Scientist: The target is a bacterial Na+-translocating membrane potential-generating system MpsC domain-containing protein.

Target sequence: MTKPIIEPKTAGEIASSVCIAMARFEQDFMGRGPKDIHAHLVGDLLIVRLQGVLTAAEQQLIKTLPPGKGRDLLKEVRTQLIETARSQLEEMVEQTTGVASISLHHDISTKTGEEIVIFTLARAPVVRETRRR

Starting nanobody, numbered sequentially along the chain: EVQLVESGGGVVQPGGSLRLSCAASGFTLIFLLVYWYRQAAGIERELIAAIITVKYINYVDSVKGRFTISRDNSENTMYLQMNSLRAEDTGLYYCATSHPGNLFGDPDYWGQGTLVTVSS

In silico complex, binder last:
Amino acid sequence: MTKPIIEPKTAGEIASSVCIAMARFEQDFMGRGPKDIHAHLVGDLLIVRLQGVLTAAEQQLIKTLPPGKGRDLLKEVRTQLIETARSQLEEMVEQTTGVASISLHHDISTKTGEEIVIFTLARAPVVRETRRR
Amino acid sequence: EVQLVESGGGVVQPGGSLRLSCAASGFTLIFLLVYWYRQAAGIERELIAAIITVKYINYVDSVKGRFTISRDNSENTMYLQMNSLRAEDTGLYYCATSHPGNLFGDPDYWGQGTLVTVSS
Repeated sequence: MTKPIIEPKTAGEIASSVCIAMARFEQDFMGRGPKDIHAHLVGDLLIVRLQGVLTAAEQQLIKTLPPGKGRDLLKEVRTQLIETARSQLEEMVEQTTGVASISLHHDISTKTGEEIVIFTLARAPVVRETRRR
Repeated sequence: EVQLVESGGGVVQPGGSLRLSCAASGFTLIFLLVYWYRQAAGIERELIAAIITVKYINYVDSVKGRFTISRDNSENTMYLQMNSLRAEDTGLYYCATSHPGNLFGDPDYWGQGTLVTVSS
């Protein structure tokens, strides 16, 4: 019986795994997922962009409250969730990339309903080049 | 199984105090928005206290300064400290929770309620 050949994942395969795991995180902890998620590996940076993270009601709240109040509330809710679940997010990043994270940065645009989450990794993940097949 | 169980209700004199507890099982309260509601006879259930985040803790005017919502994440339990109780505080008290993405909707989970009676 021959052992299967085990190769490292491509950058695209890692990004796809990150998107799947992040979507699950959003559903489990926010109770709803974003409309779209993209992930990019750039050296030791893992960049995750979530789109459509605000409902129509949340967008209207930003417009109807005193300036900055709705924005501050929405940002604080996201910040508290991310920081409370930091270890779960860091564990997810290590499981999908094979590399521990060093730092996490995030922000939400209440104008566009976009959220950016950036992890700095301990090193660039080992990736398989796609053009070699 | 997801459950919220209130306790601590009872009969108290005007001016007295009660502490309500709400124990959660099947989920972790630290990730959720937490609320207390009350329902007086013949009236719809009303939101009286909420913890949205550590910075955003809100009360309805009729209880502000008298009631305090809190939670103990190590015990997975939320509380309502009720001081200076009045007859109009009589009612059925419910704890409730929501996921953060349901900030403006009805709570996702409810307790069964605990009765508070304020009478001479």

Colleague: All the structures and outcomes here are computed predictions, not laboratory measurements.

Scientist: What happens with isoleucine in place of Val54 and leucine in place of Lys55, in the binder's CDR2 loop?

Colleague: The pair is predicted to diminish binding greatly. Originally, the backbone of Val54 hydrogen-bonds to target Gln80, and Lys55 rests against target Glu76. The new design has no reliable placement, and neither replacement can be blamed alone.

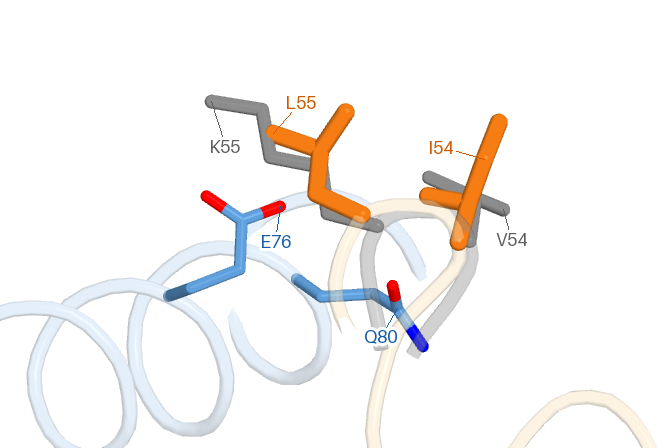
Isoleucine in place of Val54 and leucine in place of Lys55 near target Glu76 and Gln80, with old side chains gray, new ones orange and target residues blue. Only one of the repeated predictions is pictured each time, with dashes for its possible hydrogen bonds; only those that persist from model to model count as bonds in the text.

Scientist: And valine in place of His99, in CDR3?

Colleague: It is computed to be strongly unfavorable. His99 lies against target Met30 and Gly31, where a helix gives way to a loop. Short, branched valine may not cover that surface, though its position is too uncertain to tell.

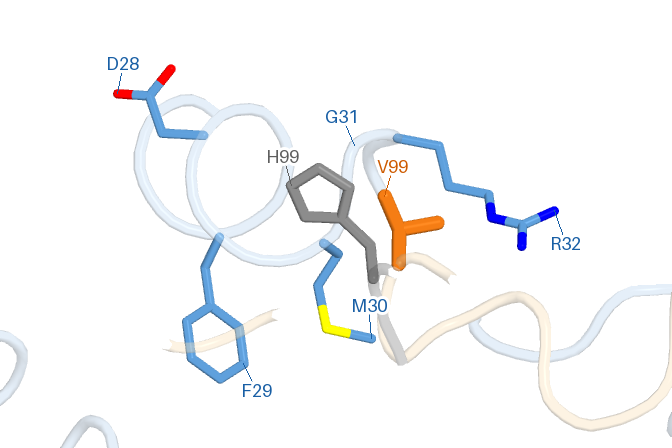
Valine in place of His99, with target Asp28 through Arg32.

Scientist: What about arginine in place of both Val54 and Tyr56 in CDR2?

Colleague: Together they are predicted to boost binding greatly, making this the best design so far. Arg54 keeps the backbone bond to target Gln80, adding a salt bridge to Glu83 and a hydrogen bond to Thr84. Where Tyr56 lies against target Asp72, Leu73 and Glu76, Arg56 gives up Asp72 but forms a salt bridge with Glu76 and bonds to Gly68's backbone. Positive charges plausibly suit this acidic helix, and both replacements carry forward.

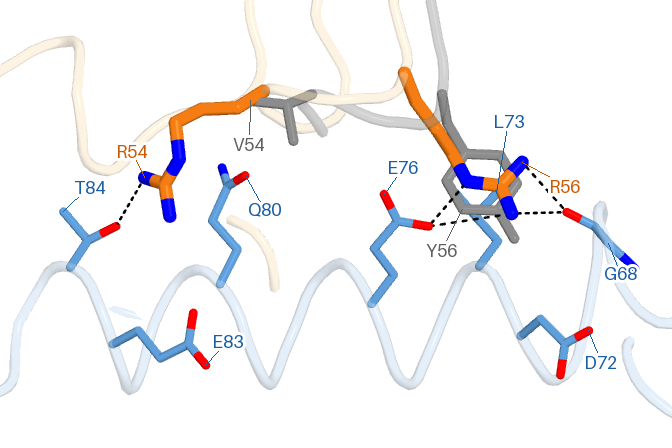
Arginine in place of Val54 and Tyr56, with target Gly68, Glu76, Gln80, Glu83 and Thr84.

Scientist: How does arginine in place of the binder's Lys55 fare?

Colleague: This one is computed to be unfavorable. Lys55 now only grazes target Glu76, whereas arginine forms a salt bridge with it, and binder Arg54 loses its bond to target Thr84. With binder Arg56 already paired to Glu76, another partner may add little.

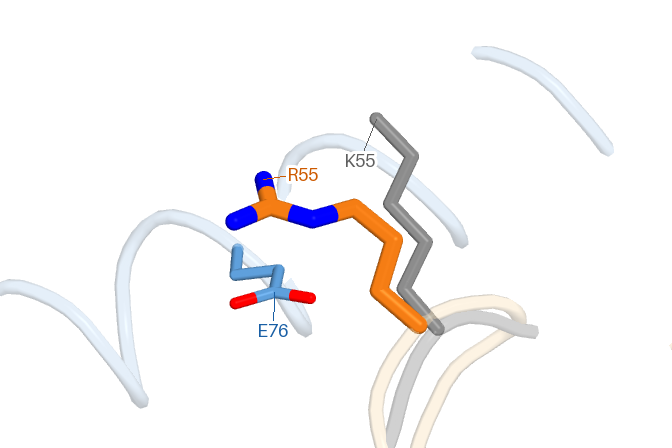
Arginine in place of Lys55, beside target Glu76.

Scientist: And leucine in place of Pro100, in CDR3?

Colleague: Leucine is predicted to diminish binding sharply. It keeps proline's contacts with target Met30 and Leu81 and adds Val77, while binder Arg56 loses its bond to target Gly68. Those contacts hardly explain so large a drop; perhaps proline's rigid ring holds the loop in shape.

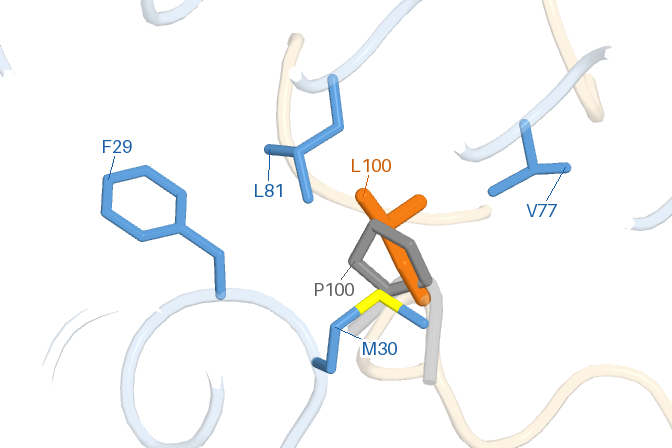
Leucine in place of Pro100, with target Phe29, Met30, Val77 and Leu81.

Scientist: What of histidine in place of Thr53 with threonine in place of Arg54, in CDR2?

Colleague: That design is computed to be highly unfavorable. In the best design so far, Thr53 nestles against target Glu76, Val77 and Gln80 and hydrogen-bonds to Glu76. Histidine may be too bulky there, and threonine cannot reproduce Arg54's salt bridge, but no dependable structure emerges to check either idea.

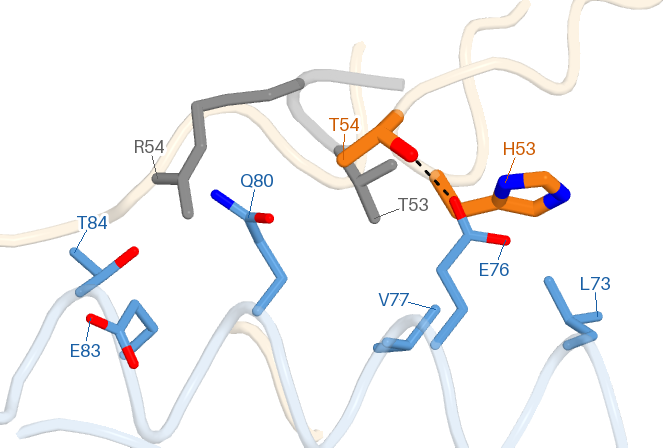
Histidine in place of Thr53 and threonine in place of Arg54, with target Glu76, Val77, Gln80 and Glu83.

Scientist: Suppose the binder has histidine in place of Arg56.

Colleague: That is predicted to diminish binding greatly. Histidine still touches target Leu73 but loses the Glu76 salt bridge and the bond to Gly68. It is shorter and mostly uncharged, which suggests that arginine's reach and charge matter here.

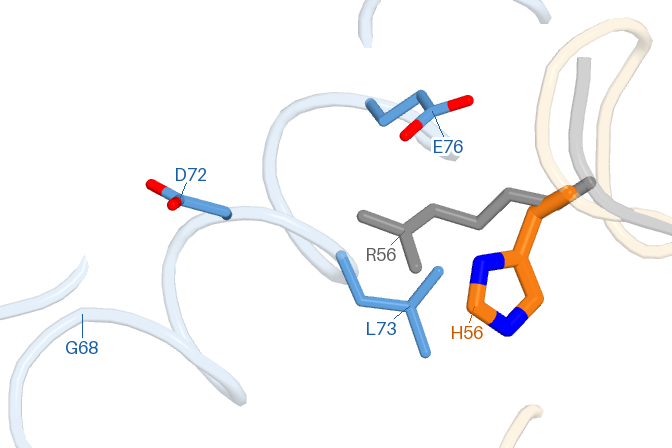
Histidine in place of Arg56, with target Gly68, Asp72, Leu73 and Glu76.

Scientist: And tyrosine in place of Phe104, in CDR3?

Colleague: Tyrosine is computed to be very unfavorable. Phe104 sits against the target's hydrophobic Leu61 and Ile62, where an added hydroxyl could be costly to bury. That remains an inference, since this design cannot be placed with confidence.

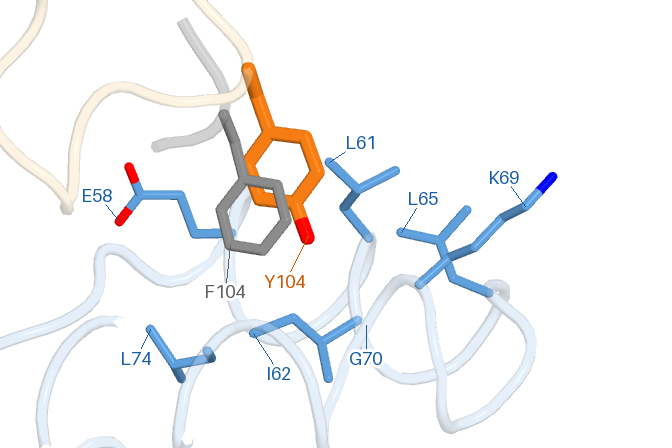
Tyrosine in place of Phe104, overlaid on the earlier design's pose, with target Glu58, Leu61, Ile62 and Leu74.

Scientist: What does glutamate in place of Gly101 do in the same loop?

Colleague: It is predicted to diminish binding severely. Gly101 uses its backbone to hydrogen-bond with target Arg32 and the backbone of Met30. So close an approach may leave little room for a side chain, though the glutamate design yields no trustworthy arrangement.

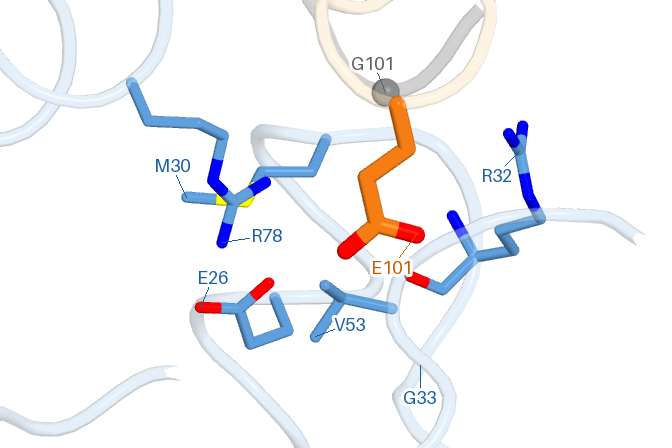
Glutamate in place of Gly101, with target Glu26, Met30, Arg32 and Arg78.

Scientist: In CDR1, how about aspartate in place of Ile30?

Colleague: The replacement is computed to be strongly unfavorable. Ile30 leans on target Thr84, which aspartate scarcely reaches, and binder Arg54 also loses its bond to that threonine. A nonpolar side chain seems to cover this spot better than a short, charged one.

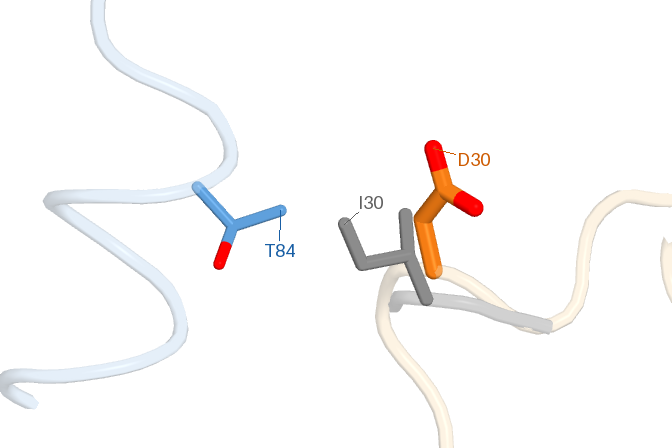
Aspartate in place of Ile30, beside target Thr84.

Scientist: And phenylalanine in place of the binder's Arg54?

Colleague: Predicted binding is essentially unchanged, so arginine stays. Phenylalanine keeps the backbone bond and packing with target Gln80 while losing the links to Glu83 and Thr84. Those links appear dispensable, hinting that Arg56 matters more in the earlier arginine pair.

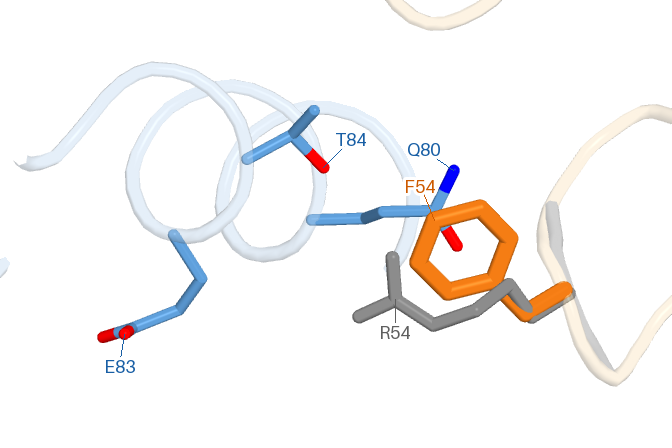
Phenylalanine in place of Arg54, with target Gln80, Glu83 and Thr84.

Scientist: What about isoleucine in place of the binder's Thr53?

Colleague: Isoleucine is predicted to diminish binding greatly, and it leaves the complex ill defined. It branches like threonine but is larger and lacks the hydroxyl available to bond with target Glu76. Either size or polarity could be responsible.

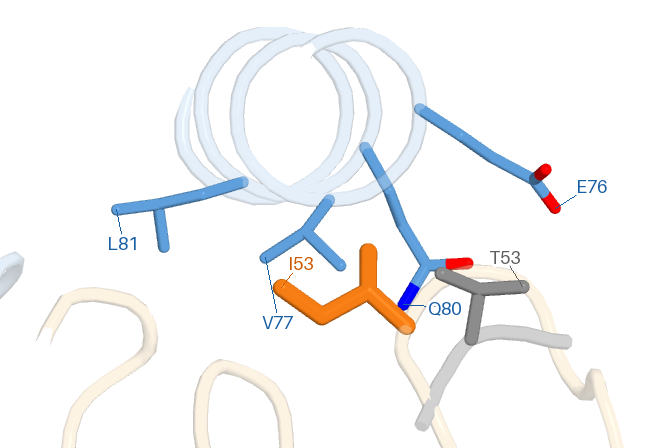
Isoleucine in place of Thr53, overlaid on the earlier design's pose, with target Glu76, Val77, Gln80 and Leu81.

Scientist: And leucine in place of Ile52, next door in CDR2?

Colleague: It is computed to be favorable, and this becomes the best design so far. Ile52 only brushes target Leu73, Val77 and Gln80, whereas leucine settles against Leu73. Moving the branch outward seems to improve the hydrophobic fit, even though hydrogen bonds from binder Thr53 to target Glu76 and from binder Arg54 to target Thr84 disappear.

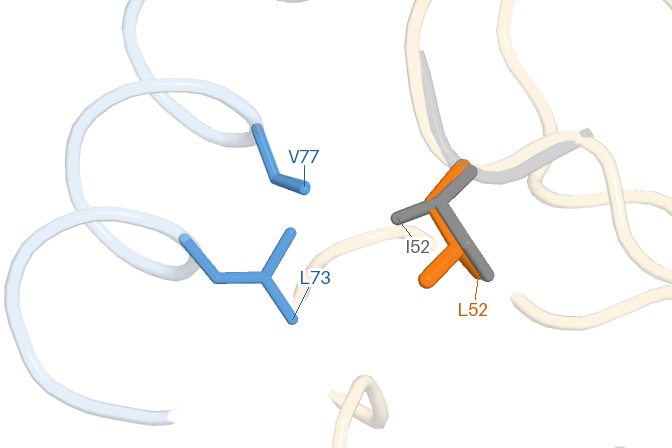
Leucine in place of Ile52, with target Leu73 and Val77.

Scientist: How does asparagine in place of the binder's Gly101 fare?

Colleague: It is predicted to diminish binding sharply. Asparagine keeps glycine's backbone bonds and adds hydrogen bonds to target Arg78 and the backbone of Arg32, so the contacts do not explain the result. As with glutamate, a side chain may strain or crowd the loop.

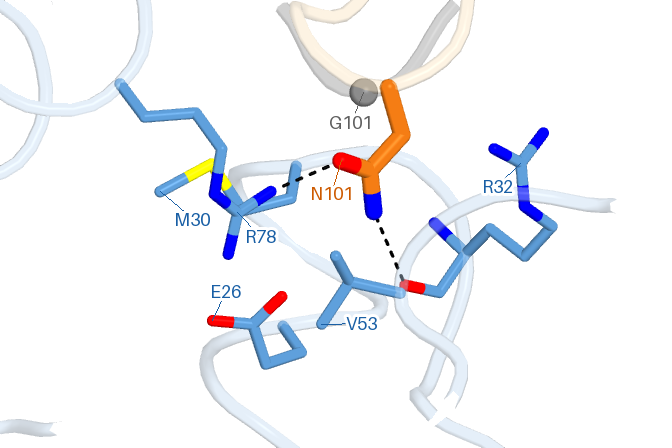
Asparagine in place of Gly101, with target Met30, Arg32 and Arg78.

Scientist: What about phenylalanine in place of Leu32 in CDR1, with tyrosine in place of Arg56 in CDR2?

Colleague: The combination is computed to be highly unfavorable. Neither residue at position 32 touches the target consistently. Tyrosine lies against target Asp72, Leu73 and Glu76 without arginine's salt bridge or bond to Gly68. That echoes the histidine result at 56, although Phe32 could contribute indirectly.

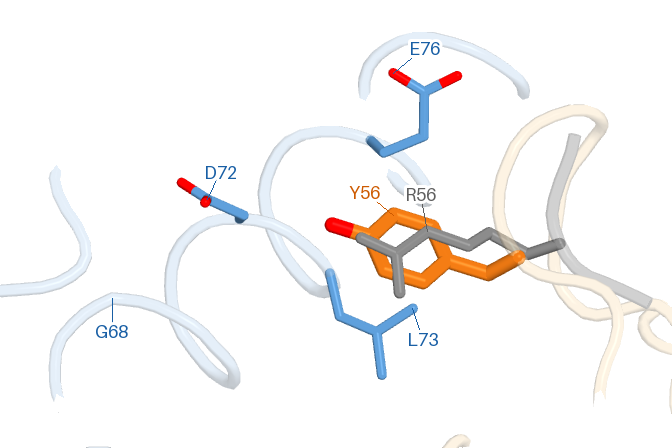
Tyrosine in place of Arg56, with target Gly68, Asp72, Leu73 and Glu76.

Scientist: And a binder with tyrosine in place of Arg56 and phenylalanine in place of Pro100?

Colleague: Together they are predicted to diminish binding greatly, with no convincing placement on the target. The design removes both the charge facing target Glu76 and the proline against target Met30 and Leu81, so their effects cannot be separated.

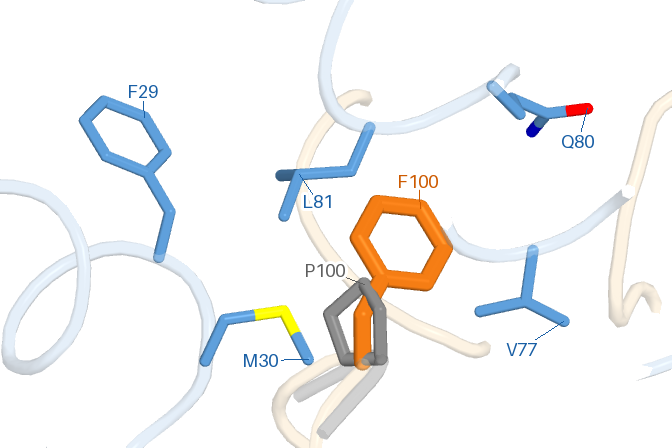
Phenylalanine in place of Pro100, with target Phe29, Met30, Val77, Gln80 and Leu81.

Scientist: What happens with asparagine in place of the binder's Thr53?

Colleague: Asparagine is computed to be strongly unfavorable, and its contacts are uncertain. Thr53 now fits against target Glu76, Val77 and Gln80 without a hydrogen bond. Since polar asparagine and nonpolar isoleucine both fare poorly, threonine's compact shape may be what counts.

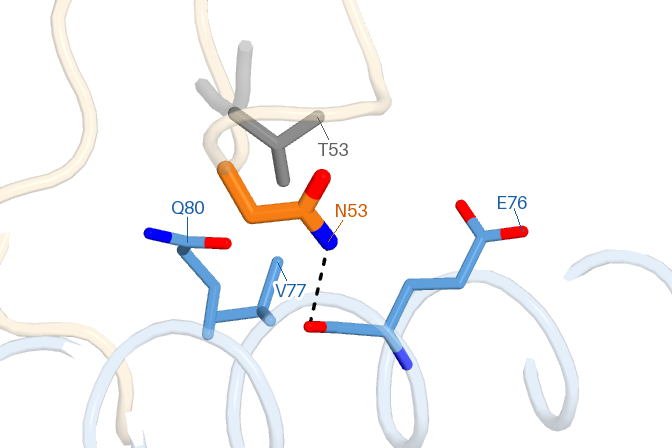
Asparagine in place of Thr53, with target Glu76, Val77 and Gln80.

Scientist: Which design is best overall?

Colleague: The one with leucine in place of Ile52 and arginine in place of Val54 and Tyr56, a combination predicted to boost binding greatly over the start.

Its sequence: EVQLVESGGGVVQPGGSLRLSCAASGFTLIFLLVYWYRQAAGIERELIAAILTRKRINYVDSVKGRFTISRDNSENTMYLQMNSLRAEDTGLYYCATSHPGNLFGDPDYWGQGTLVTVSS

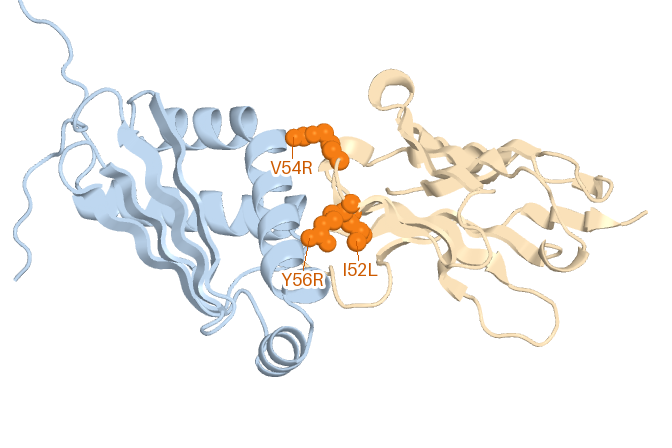
The whole final complex, with the target pale blue, the binder pale orange and side chains that differ from the start as orange spheres.

Scientist: So what does this target want from a binder?

Colleague: The predictions favor nonpolar side chains on its helices: binder Ile30 on target Thr84, Phe31 on target Phe29 and Leu81, Leu52 and Leu103 on target Leu73, and Phe104 on target Leu61, Ile62 and Leu74. In CDR2, they favor compact threonine at 53 and long, positive arginine at 56, reaching target Glu76 and Gly68. Binder position 54 bonds through its backbone and accepts arginine or phenylalanine.

Around target Met30, they favor keeping the binder's His99, Pro100 and Gly101. They weigh against a side chain at 101, larger residues at 53 or 100, aspartate at 30, arginine at 55 and a hydroxyl at 104, even where a replacement adds contacts.